The target is a GGDEF domain-containing protein from Candidatus Melainabacteria bacterium.

Target sequence: MSDDKKAKEAEFYRRIAELRSKNNQFPWTSGEIPIFELPKEQTKLHADAEAEDSHMSLDEIERRVLMDLVAPTYNFRTFYKRLNYELKRANRYDRALSLLVVAIDGLTDIGKSRGMEVHDNIVAAGAAVMLTSIRDIDLIGRCREDAFGIILPETPRSGAEVAAERIRTRLENYEVVIKGRSYLVSVSIGVSCFSGRPLVDSGYGQGPSVEDVFACAAEAVMFRMSNGGNGITFADELDMSRR

Starting minibinder sequence: MTKEERKKVRFDQIMAALDVLDEILDALIEEVKENGGIASKETTKAVLSVLRQIKSLKDQAVDLLFQ

This is the structural model for those sequences.
């Protein structure tokens, strides 16, 4: 990566940290799992993604560049760039890193039967629970309409299992009430773990690519969703089972 | 090329395109900073157009990862 690319990447992550500080106004707090209603500003922002808006402020532009429009998380592009950064850092310093992909079970069907307002409220509520369940150094981002990625820096397989089980348990039968109707959710979680770079003749070899780490966790979560949901699948266990 | 190799090539191509859109967006952001932190109507439309293209490419990239 060129020095200019490195400087832009570092500035990008600094701006993420600043925007995270500005967004302490997320409506949920640690320790409590509220009955969630989507903030009007987020709902308007989602609906206004294609609406007429003749003048945007810098803050609004930066929010759309970095943040998801529905969930109080980073968007996929921000998340993917951060995963690339953390994986390079983990490889350089020979540190563990884990990735969770967390999919909300049955959300696509709910969206089809109950509409996008219900879908978006469940997404936002699920994200709030995930945010209160992870450390300050962990990063969460929206990766699919029904799924989030969670980067766990310096976290080996055993730590990833603890974090994933905490998230699964807190969301198991979590009730989201929308216009007087109750929705019970659960999550499927795929886990991909990097435990250190391999040793080769010239020192340490190149670790897995960001694409590889992500695809492994994505495959694991898809397997879990297809096999009952409400559970955790580790990518390395899936590879062994396909022999 | 195998199926997996074609998916990786396509994914890399999408990521490279996203990098270009990031540079365009960075340039638009710098223009907004130079003009007092409020985008003109024209700059706002350009920002929204770039963000829509980013979303479209992101969706394609995510689809490849979840195949």
């Amino acid at each position: 990566m060129s020095d200019d690319k490195k400087a832009k990447e570092a500035e990008f992550y600094r701006r993420i940290a600043e925007l995270r500080s500005k967004n302490n106004q997320f409506p949920w707090t640690s320790g409590e799992i509220p009955i969630f209603e989507l903030p009007k500003e987020q709902t308007k922002l989602h609906a206004d993604a294609e609406a007429e808006d003749s003048h945007m402020s810098l803050d609004e532009i930066e929010r759309r560049v970095l943040m998801d429009l529905v969930a109080p998380t980073y968007n996929f592009r921000t998340f993917y760039k951060r995963l690339n950064y953390e994986l390079k850092r983990a490889n350089r310093y020979d540190r563990a890193l884990s990735l969770l992909v967390v999919a909300i079970d049955g959300l696509t069907d709910i969206g089809k039967s109950r509409g996008m307002e219900v879908h978006d409220n469940i997404v936002a509520a699920g994200a709030a629970v995930m945010l209160t369940s992870i450390r300050d150094i962990d990063l969460i981002g929206r990766c699919r309409e029904d799924a989030f990625g969670i980067i766990l820096p310096e976290t080996p397989r055993s730590g990833a299992e603890v974090a994933a089980e905490r998230i699964r348990t807190r969301l198991e039968n979590y009730e989201v009430v929308i216009k007087g109707r109750s929705y019970l959710v659960s999550v499927s979680i795929g886990v991909s773990c990097f435990s250190g770079r391999p040793l080769v003749d010239s020192g340490y070899g190149q670790g897995p690519s960001v694409e590889d780490v992500f695809a492994c966790a994505a495959e694991a979560v898809m397997f879990r969703m297809s096999n009952g949901g409400n559970g955790i699948t580790f990518a390395d266990e899936l590879d062994m089972s396909r022999r | 090329m195998t199926k997996e190799e074609r998916k990786k090539v396509r994914f890399d191509q999408i990521m490279a395109a996203l990098d270009v859109l990031d540079e365009i967006l960075d340039a638009l952001i710098e223009e907004v900073k130079e003009n007092g932190g409020i985008a003109s109507k024209e700059t706002t439309k350009a920002v929204l157009s770039v963000l829509r293209q980013i979303k479209s490419l992101k969706d394609q990239a995510v689809d490849l990862l979840f195949q």

All structures and binding effects described here are computed, and none has been measured.

## Candidate 1: positions 38 and 39

The binder's loop receives glutamine in place of Ile38 and leucine in place of Ala39. Ile38 rests against target His55 and Ser57, while the Ala39 backbone hydrogen-bonds to target His55 and Met56. The pair is predicted to be deleterious. Leu39 reaches target Ile61, but Gln38 is disengaged and backbone hydrogen bonds to target Met56 and Leu58 disappear. Loss of this anchoring probably outweighs the salt bridges gained elsewhere.

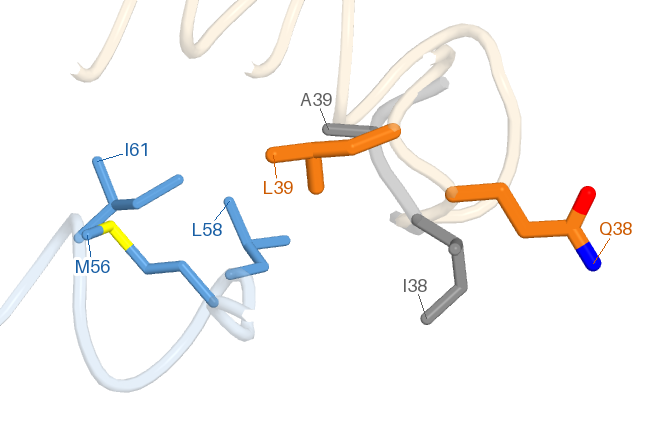
Binder Leu39 and Gln38 (orange) with target Met56, Leu58 and Ile61 (blue), the old side chains (gray) overlaid on the new pose. Throughout, dashed lines are the polar contacts of just the one model drawn; the text goes by what most predictions agree on, which may be fewer bonds.

## Candidate 2: positions 25 and 44

This candidate has phenylalanine in place of Leu25 and isoleucine in place of Thr44. Leu25 touches target Val65; Thr44 touches target Ser54 and Met56 and hydrogen-bonds to the latter's backbone. It comes out far behind the starting design in the prediction. The binder cannot be placed reliably, so crowding at position 25 and loss of the threonine hydroxyl are only possible explanations.

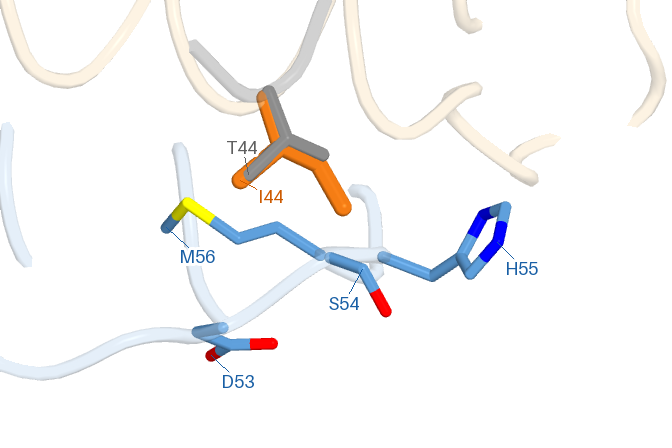
Isoleucine in place of Thr44, overlaid on the earlier pose, with target Asp53 through Met56.

## Candidate 3: position 4

The change is lysine in place of Glu4, a first-helix residue with no persistent target contact. It is predicted to be beneficial, and this becomes the best design so far. Lys4 makes no lasting contact either, although the binder shifts and its Ile24 meets target Ile16. The contacts do not clearly explain the gain.

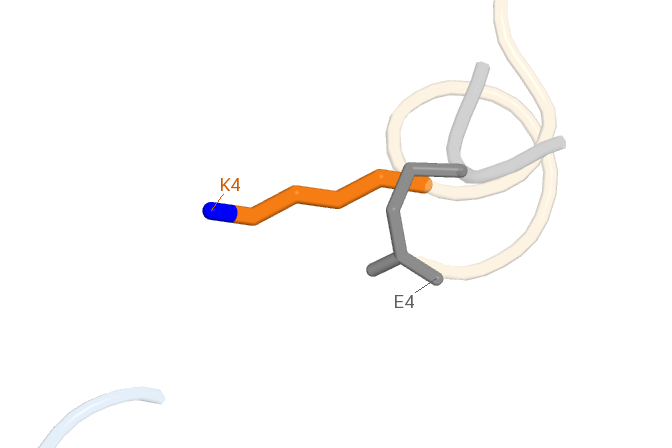
Lysine in place of Glu4, with no target residue near enough to draw.

## Candidate 4: positions 11 and 34

The first helix takes leucine in place of Phe11 and lysine in place of Glu34. Phe11 lies against target Tyr80 and Glu211, whereas Glu34 has no regular partner. In the prediction, the candidate comes out behind. Leu11 keeps Glu211 but loses Tyr80, Lys34 stays free, and a salt bridge between binder Asp19 and target Arg77 breaks. The lost aromatic contact is a plausible cause, though neither change is isolated.

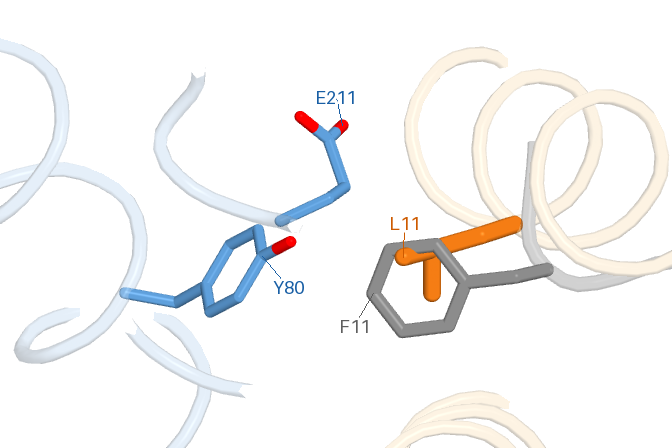
Leucine in place of Phe11, with target Tyr80 and Glu211.

## Candidate 5: positions 11 and 65

Arginine in place of Phe11 is combined with phenylalanine in place of Leu65. Phe11 contacts target Tyr80 and Glu211, and Leu65, on the second helix, contacts target Phe214. The combination is predicted to be neutral and is not kept. Arg11 only grazes target Ala215, while Phe65 spans target Tyr80, Glu211, Phe214 and Ala215. The new ring may compensate by covering the surface that the old one vacates.

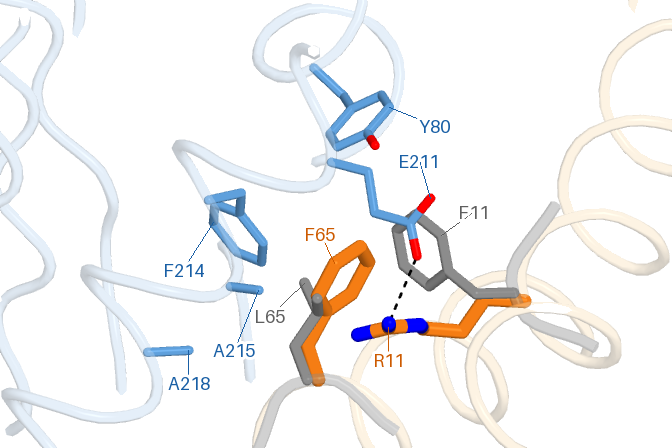
Binder Phe65 and Arg11, with target Tyr80, Glu211, Phe214, Ala215 and Ala218.

## Candidate 6: positions 20 and 52

Here the binder has histidine in place of Val20 and glutamine in place of Arg52, one on each helix. Neither original residue consistently touches the target. The prediction is level with the best design so far, and the changes are dropped. Both replacements also lack stable partners, which probably accounts for the tolerance.

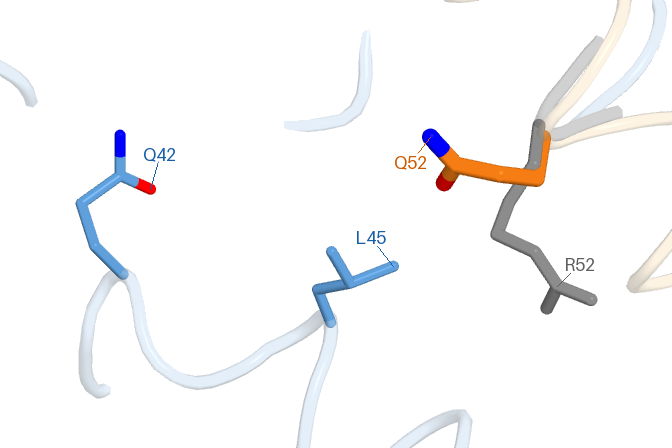
Glutamine in place of Arg52, with target Gln42 and Leu45.

## Candidate 7: positions 8 and 57

The changes are asparagine in place of Lys8, which forms a salt bridge from the first helix to target Glu211, and valine in place of Leu57, an unengaged second-helix residue. Together they are predicted to be deleterious. Asn8 merely brushes target Asp212, and Val57 remains unengaged. A short, uncharged amide seems unable to hold Glu211, although valine's lower helix propensity could also contribute.

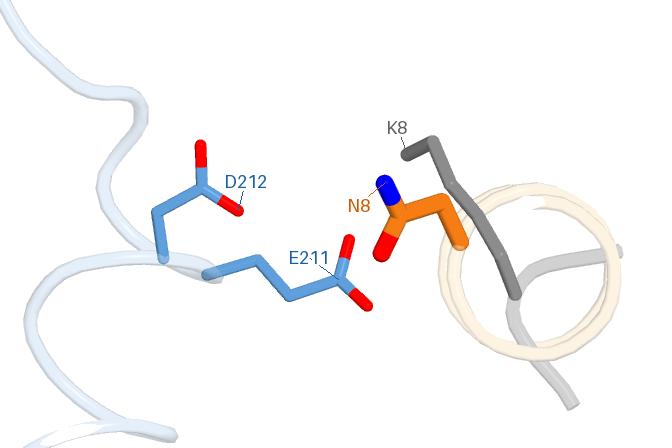
Asparagine in place of Lys8, with target Glu211 and Asp212.

## Candidate 8: position 38

Glutamine in place of Ile38 now appears alone. In the best design so far, this loop isoleucine touches target Ser57. The change is predicted to be neutral and is not retained. Gln38 lies against target His55 and hydrogen-bonds to its backbone, apparently an even trade. This suggests that Leu39 is the more damaging change in candidate 1.

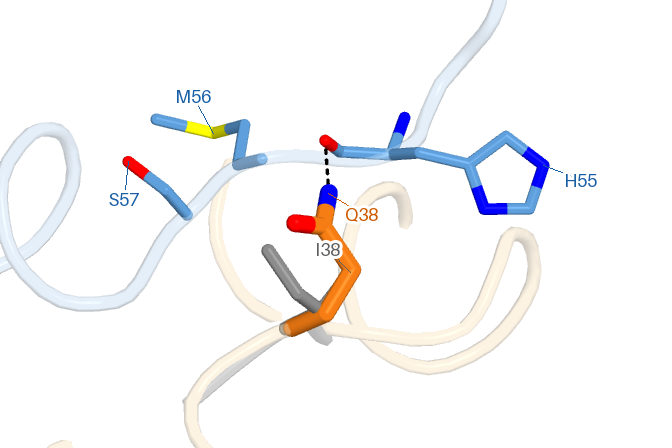
Glutamine in place of Ile38, with target His55, Met56 and Ser57.

## Candidate 9: position 11

Tyrosine in place of Phe11 adds a hydroxyl to the ring that contacts target Tyr80 and Glu211. This candidate comes out behind in the prediction. Tyr11 still touches Glu211, but now meets Tyr80 through a hydrogen bond, and the binder repositions. The polar bond may be a poor substitute for nonpolar packing, since a hydroxyl must shed water to enter an interface.

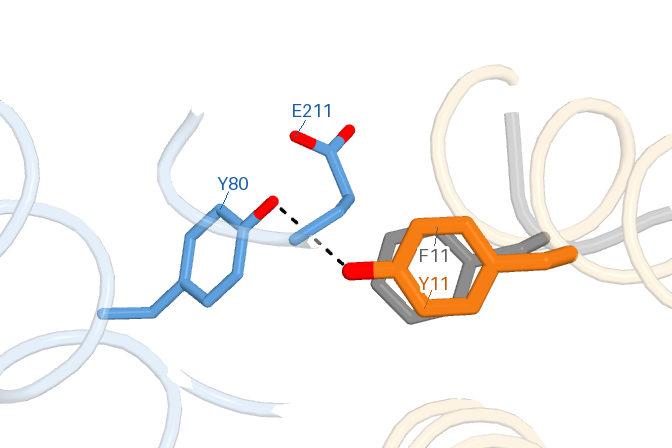
Tyrosine in place of Phe11, with target Tyr80 and Glu211.

## Candidate 10: positions 44 and 45

The second helix receives alanine in place of Thr44 and glycine in place of Lys45. Thr44 contacts target Ser54 and Met56, hydrogen-bonding to the Met56 backbone; Lys45 has no lasting partner. The predicted effect is deleterious. Ala44 retains only its packing against Met56, and Gly45 adds no contact. The missing hydrogen bond, a helix loosened by glycine, or both could be responsible.

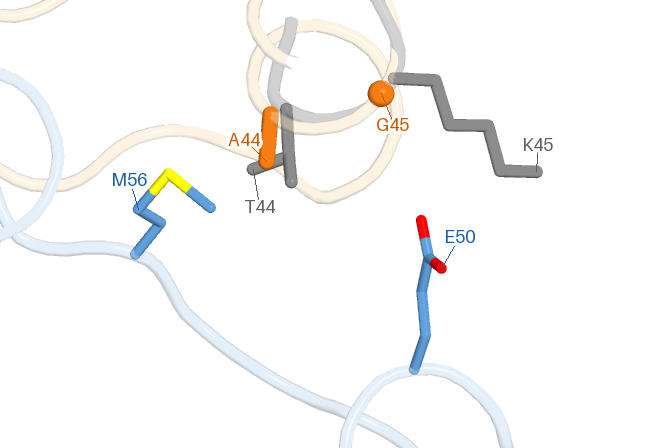
Binder Ala44 and Gly45 with target Glu50 and Met56, the old binder overlaid.

## Candidate 11: positions 38 and 58

Glutamine in place of Ile38 is paired with tryptophan in place of Lys58. Ile38 touches target Ser57, and Lys58, on the second helix, touches target Phe76. The pair comes out far ahead in the prediction, and both changes join Lys4 in the best design so far.

Gln38 again bonds to the backbone of target His55, while Trp58 lies against target Phe76, Arg77 and Tyr80. As the binder resettles, its Leu48 and Leu51 gain contact with target Arg64 and Val65, respectively, and its Met15 leaves target Tyr80. Because Gln38 alone is neutral in candidate 8, tryptophan probably supplies the gain, its broad indole suiting two aromatic rings and an arginine side chain.

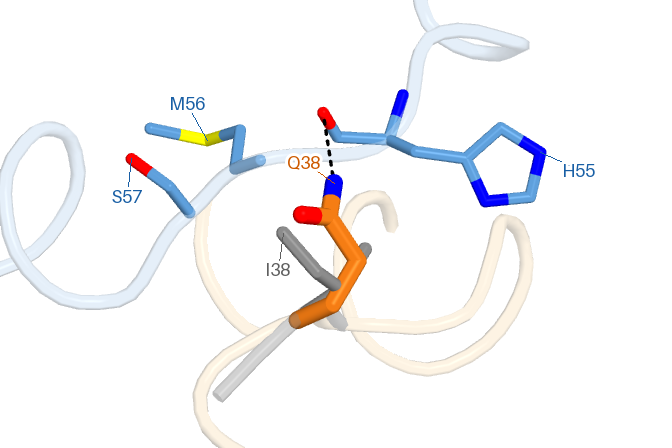
Glutamine in place of Ile38 with target His55, Met56 and Ser57, the old binder overlaid.

## Candidate 12: position 48

Aspartate in place of Leu48 puts a charge where the second helix contacts target Met56 and Arg64. It is predicted to be neutral, and leucine stays. Asp48 gives up Met56 but forms a salt bridge with Arg64, which may offset the lost nonpolar contact.

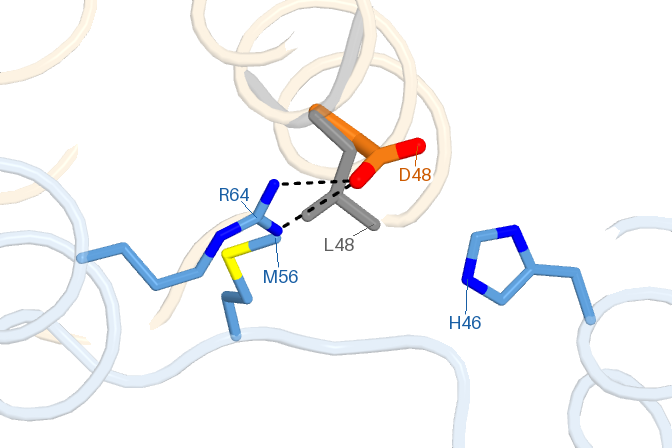
Aspartate in place of Leu48 with target His46, Met56 and Arg64, the old binder overlaid.

## Candidate 13: position 47

This candidate carries tryptophan in place of Val47, a second-helix residue resting on target Ile61. The prediction puts it behind the best design so far. Trp47 reaches both Ile61 and Val65 of the target, but binder Ile29 loses Ile61, and binder Gln38 and Thr44 lose hydrogen bonds to the target backbone at His55 and Ser54. The large ring probably pushes its neighbors out of position.

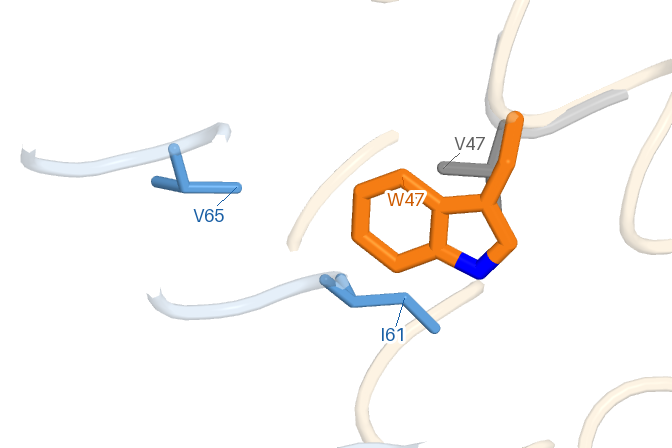
Tryptophan in place of Val47 with target Ile61 and Val65, the old binder overlaid.

## Candidate 14: position 8

Histidine in place of Lys8 alters the salt-bridge partner of target Glu211. The candidate comes out level in the prediction and is set aside. His8 hydrogen-bonds to Glu211, which asparagine in candidate 7 does not. A polar link to this glutamate may therefore suffice without a full positive charge.

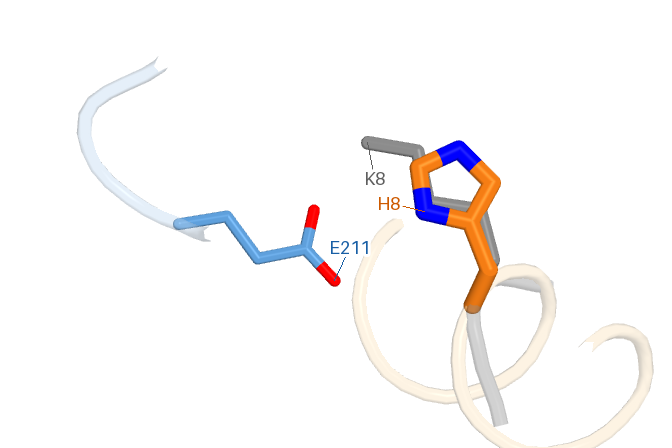
Histidine in place of Lys8 with target Glu211, the old binder overlaid.

## Candidate 15: position 41

Early in the second helix, the binder takes histidine in place of Lys41, which lies against target Asp53 and His55. The predicted effect is neutral, so lysine remains. His41 forms hydrogen bonds with target His55 and the Ser54 backbone, while binder Thr44 loses its own bond to Ser54. These gains and losses appear to cancel.

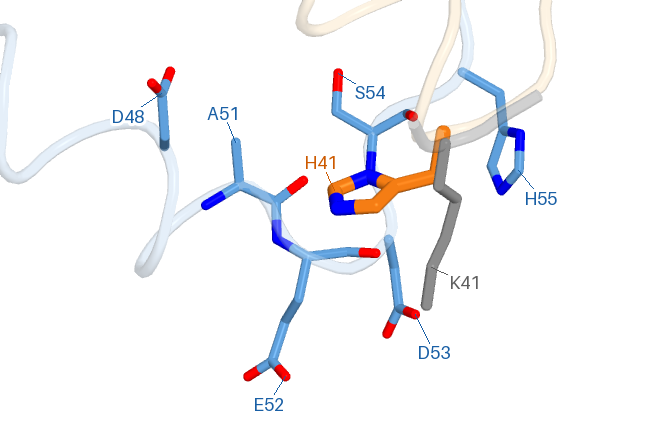
Histidine in place of Lys41, with target Asp48 and Ala51 through His55.

## Candidate 16: position 24

The change is phenylalanine in place of Ile24, a first-helix residue that no longer holds a target contact in the best design so far. It is predicted to be neutral and is not adopted. Although the binder moves, Phe24 finds no stable partner, so its extra surface presumably goes unused.

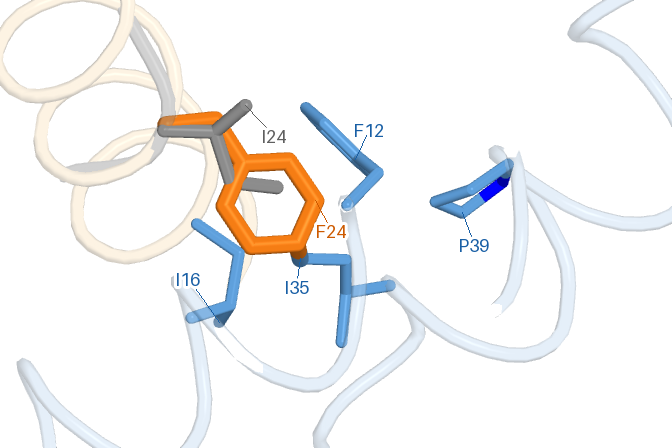
Phenylalanine in place of Ile24 with target Phe12, Ile16, Ile35 and Pro39, the old binder overlaid.

## Candidate 17: position 16

Glutamate in place of Ala16 adds a charge at a first-helix position outside the interface. The candidate comes out neither ahead nor behind in the prediction, and alanine is kept. Glu16 also stays clear of the target, where water can probably accommodate it.

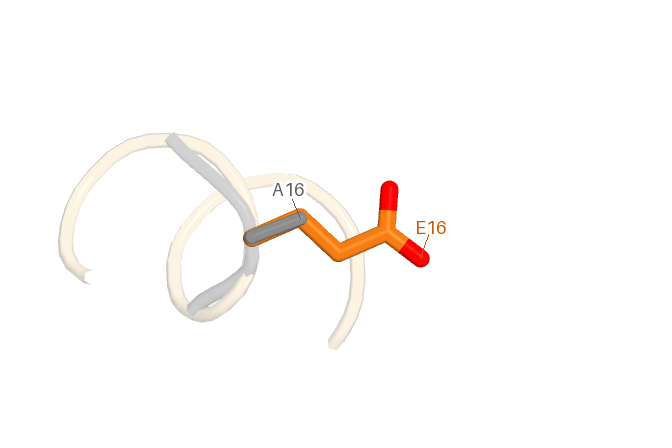
Glutamate in place of Ala16, with no target residue near enough to draw.

## Candidate 18: positions 53 and 65

The second helix has lysine in place of Gln53 and phenylalanine in place of Leu65. Gln53 lacks a regular partner, while Leu65 contacts target Phe76, Glu211 and Phe214. The pair is predicted to be neutral and is not carried forward. Lys53 stays free, and Phe65 exchanges target Phe76 for Tyr80 and Ala215. Binder Val62 and Phe66 both lose target Cys143, and Phe66 also loses target Val101, suggesting that the ring gains at its neighbors' expense.

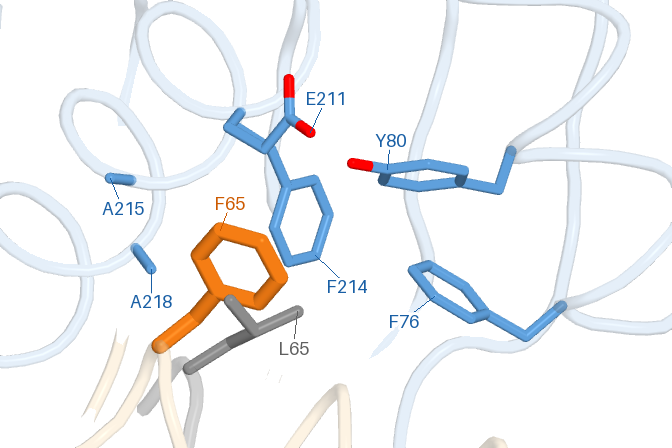
Phenylalanine in place of Leu65, with target Phe76, Tyr80, Glu211, Phe214, Ala215 and Ala218.

## Final design and target preferences

The best design overall is candidate 11, with lysine in place of Glu4, glutamine in place of Ile38 and tryptophan in place of Lys58. It comes out far ahead of the starting design in the prediction, with a confidently modelled interface.

Final sequence: MTKKERKKVRFDQIMAALDVLDEILDALIEEVKENGGQASKETTKAVLSVLRQIKSLWDQAVDLLFQ

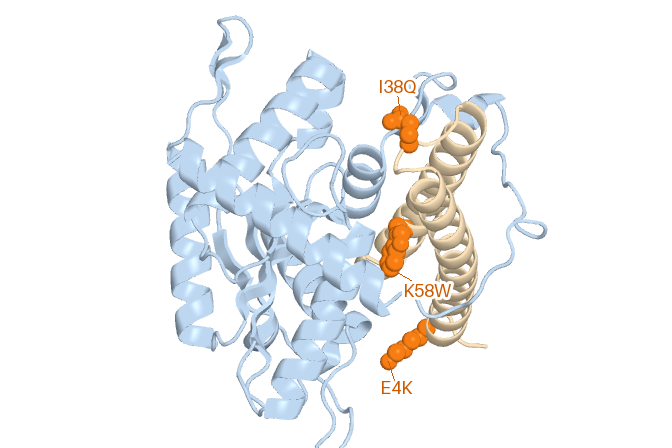
The final complex, with the target pale blue, the binder pale orange and the changed side chains as orange spheres.

The predictions favor aromatic side chains around target Phe76 and Tyr80: tryptophan at binder position 58 and phenylalanine at position 11. Nearby, binder Val62, Leu65 and Phe66 cover a surface that includes target Cys143 and Phe214, and position 8 suits a lysine or histidine that engages target Glu211. Aliphatic side chains at binder positions 25, 29, 32, 47 and 51 cover target Leu58, Ile61 and Val65, while binder Asp22 pairs with target Arg77 and Lys81, although most of these positions are never varied. Binder Gly37, Ala39 and Thr44 secure the target backbone around Met56 through hydrogen bonds.

The predictions disfavor tyrosine at binder position 11, tryptophan at position 47, and paired changes that remove the polar link to target Glu211 or the backbone bonds around target Met56. They favor added bulk where it meets the target's aromatic patch and leaves those anchors intact.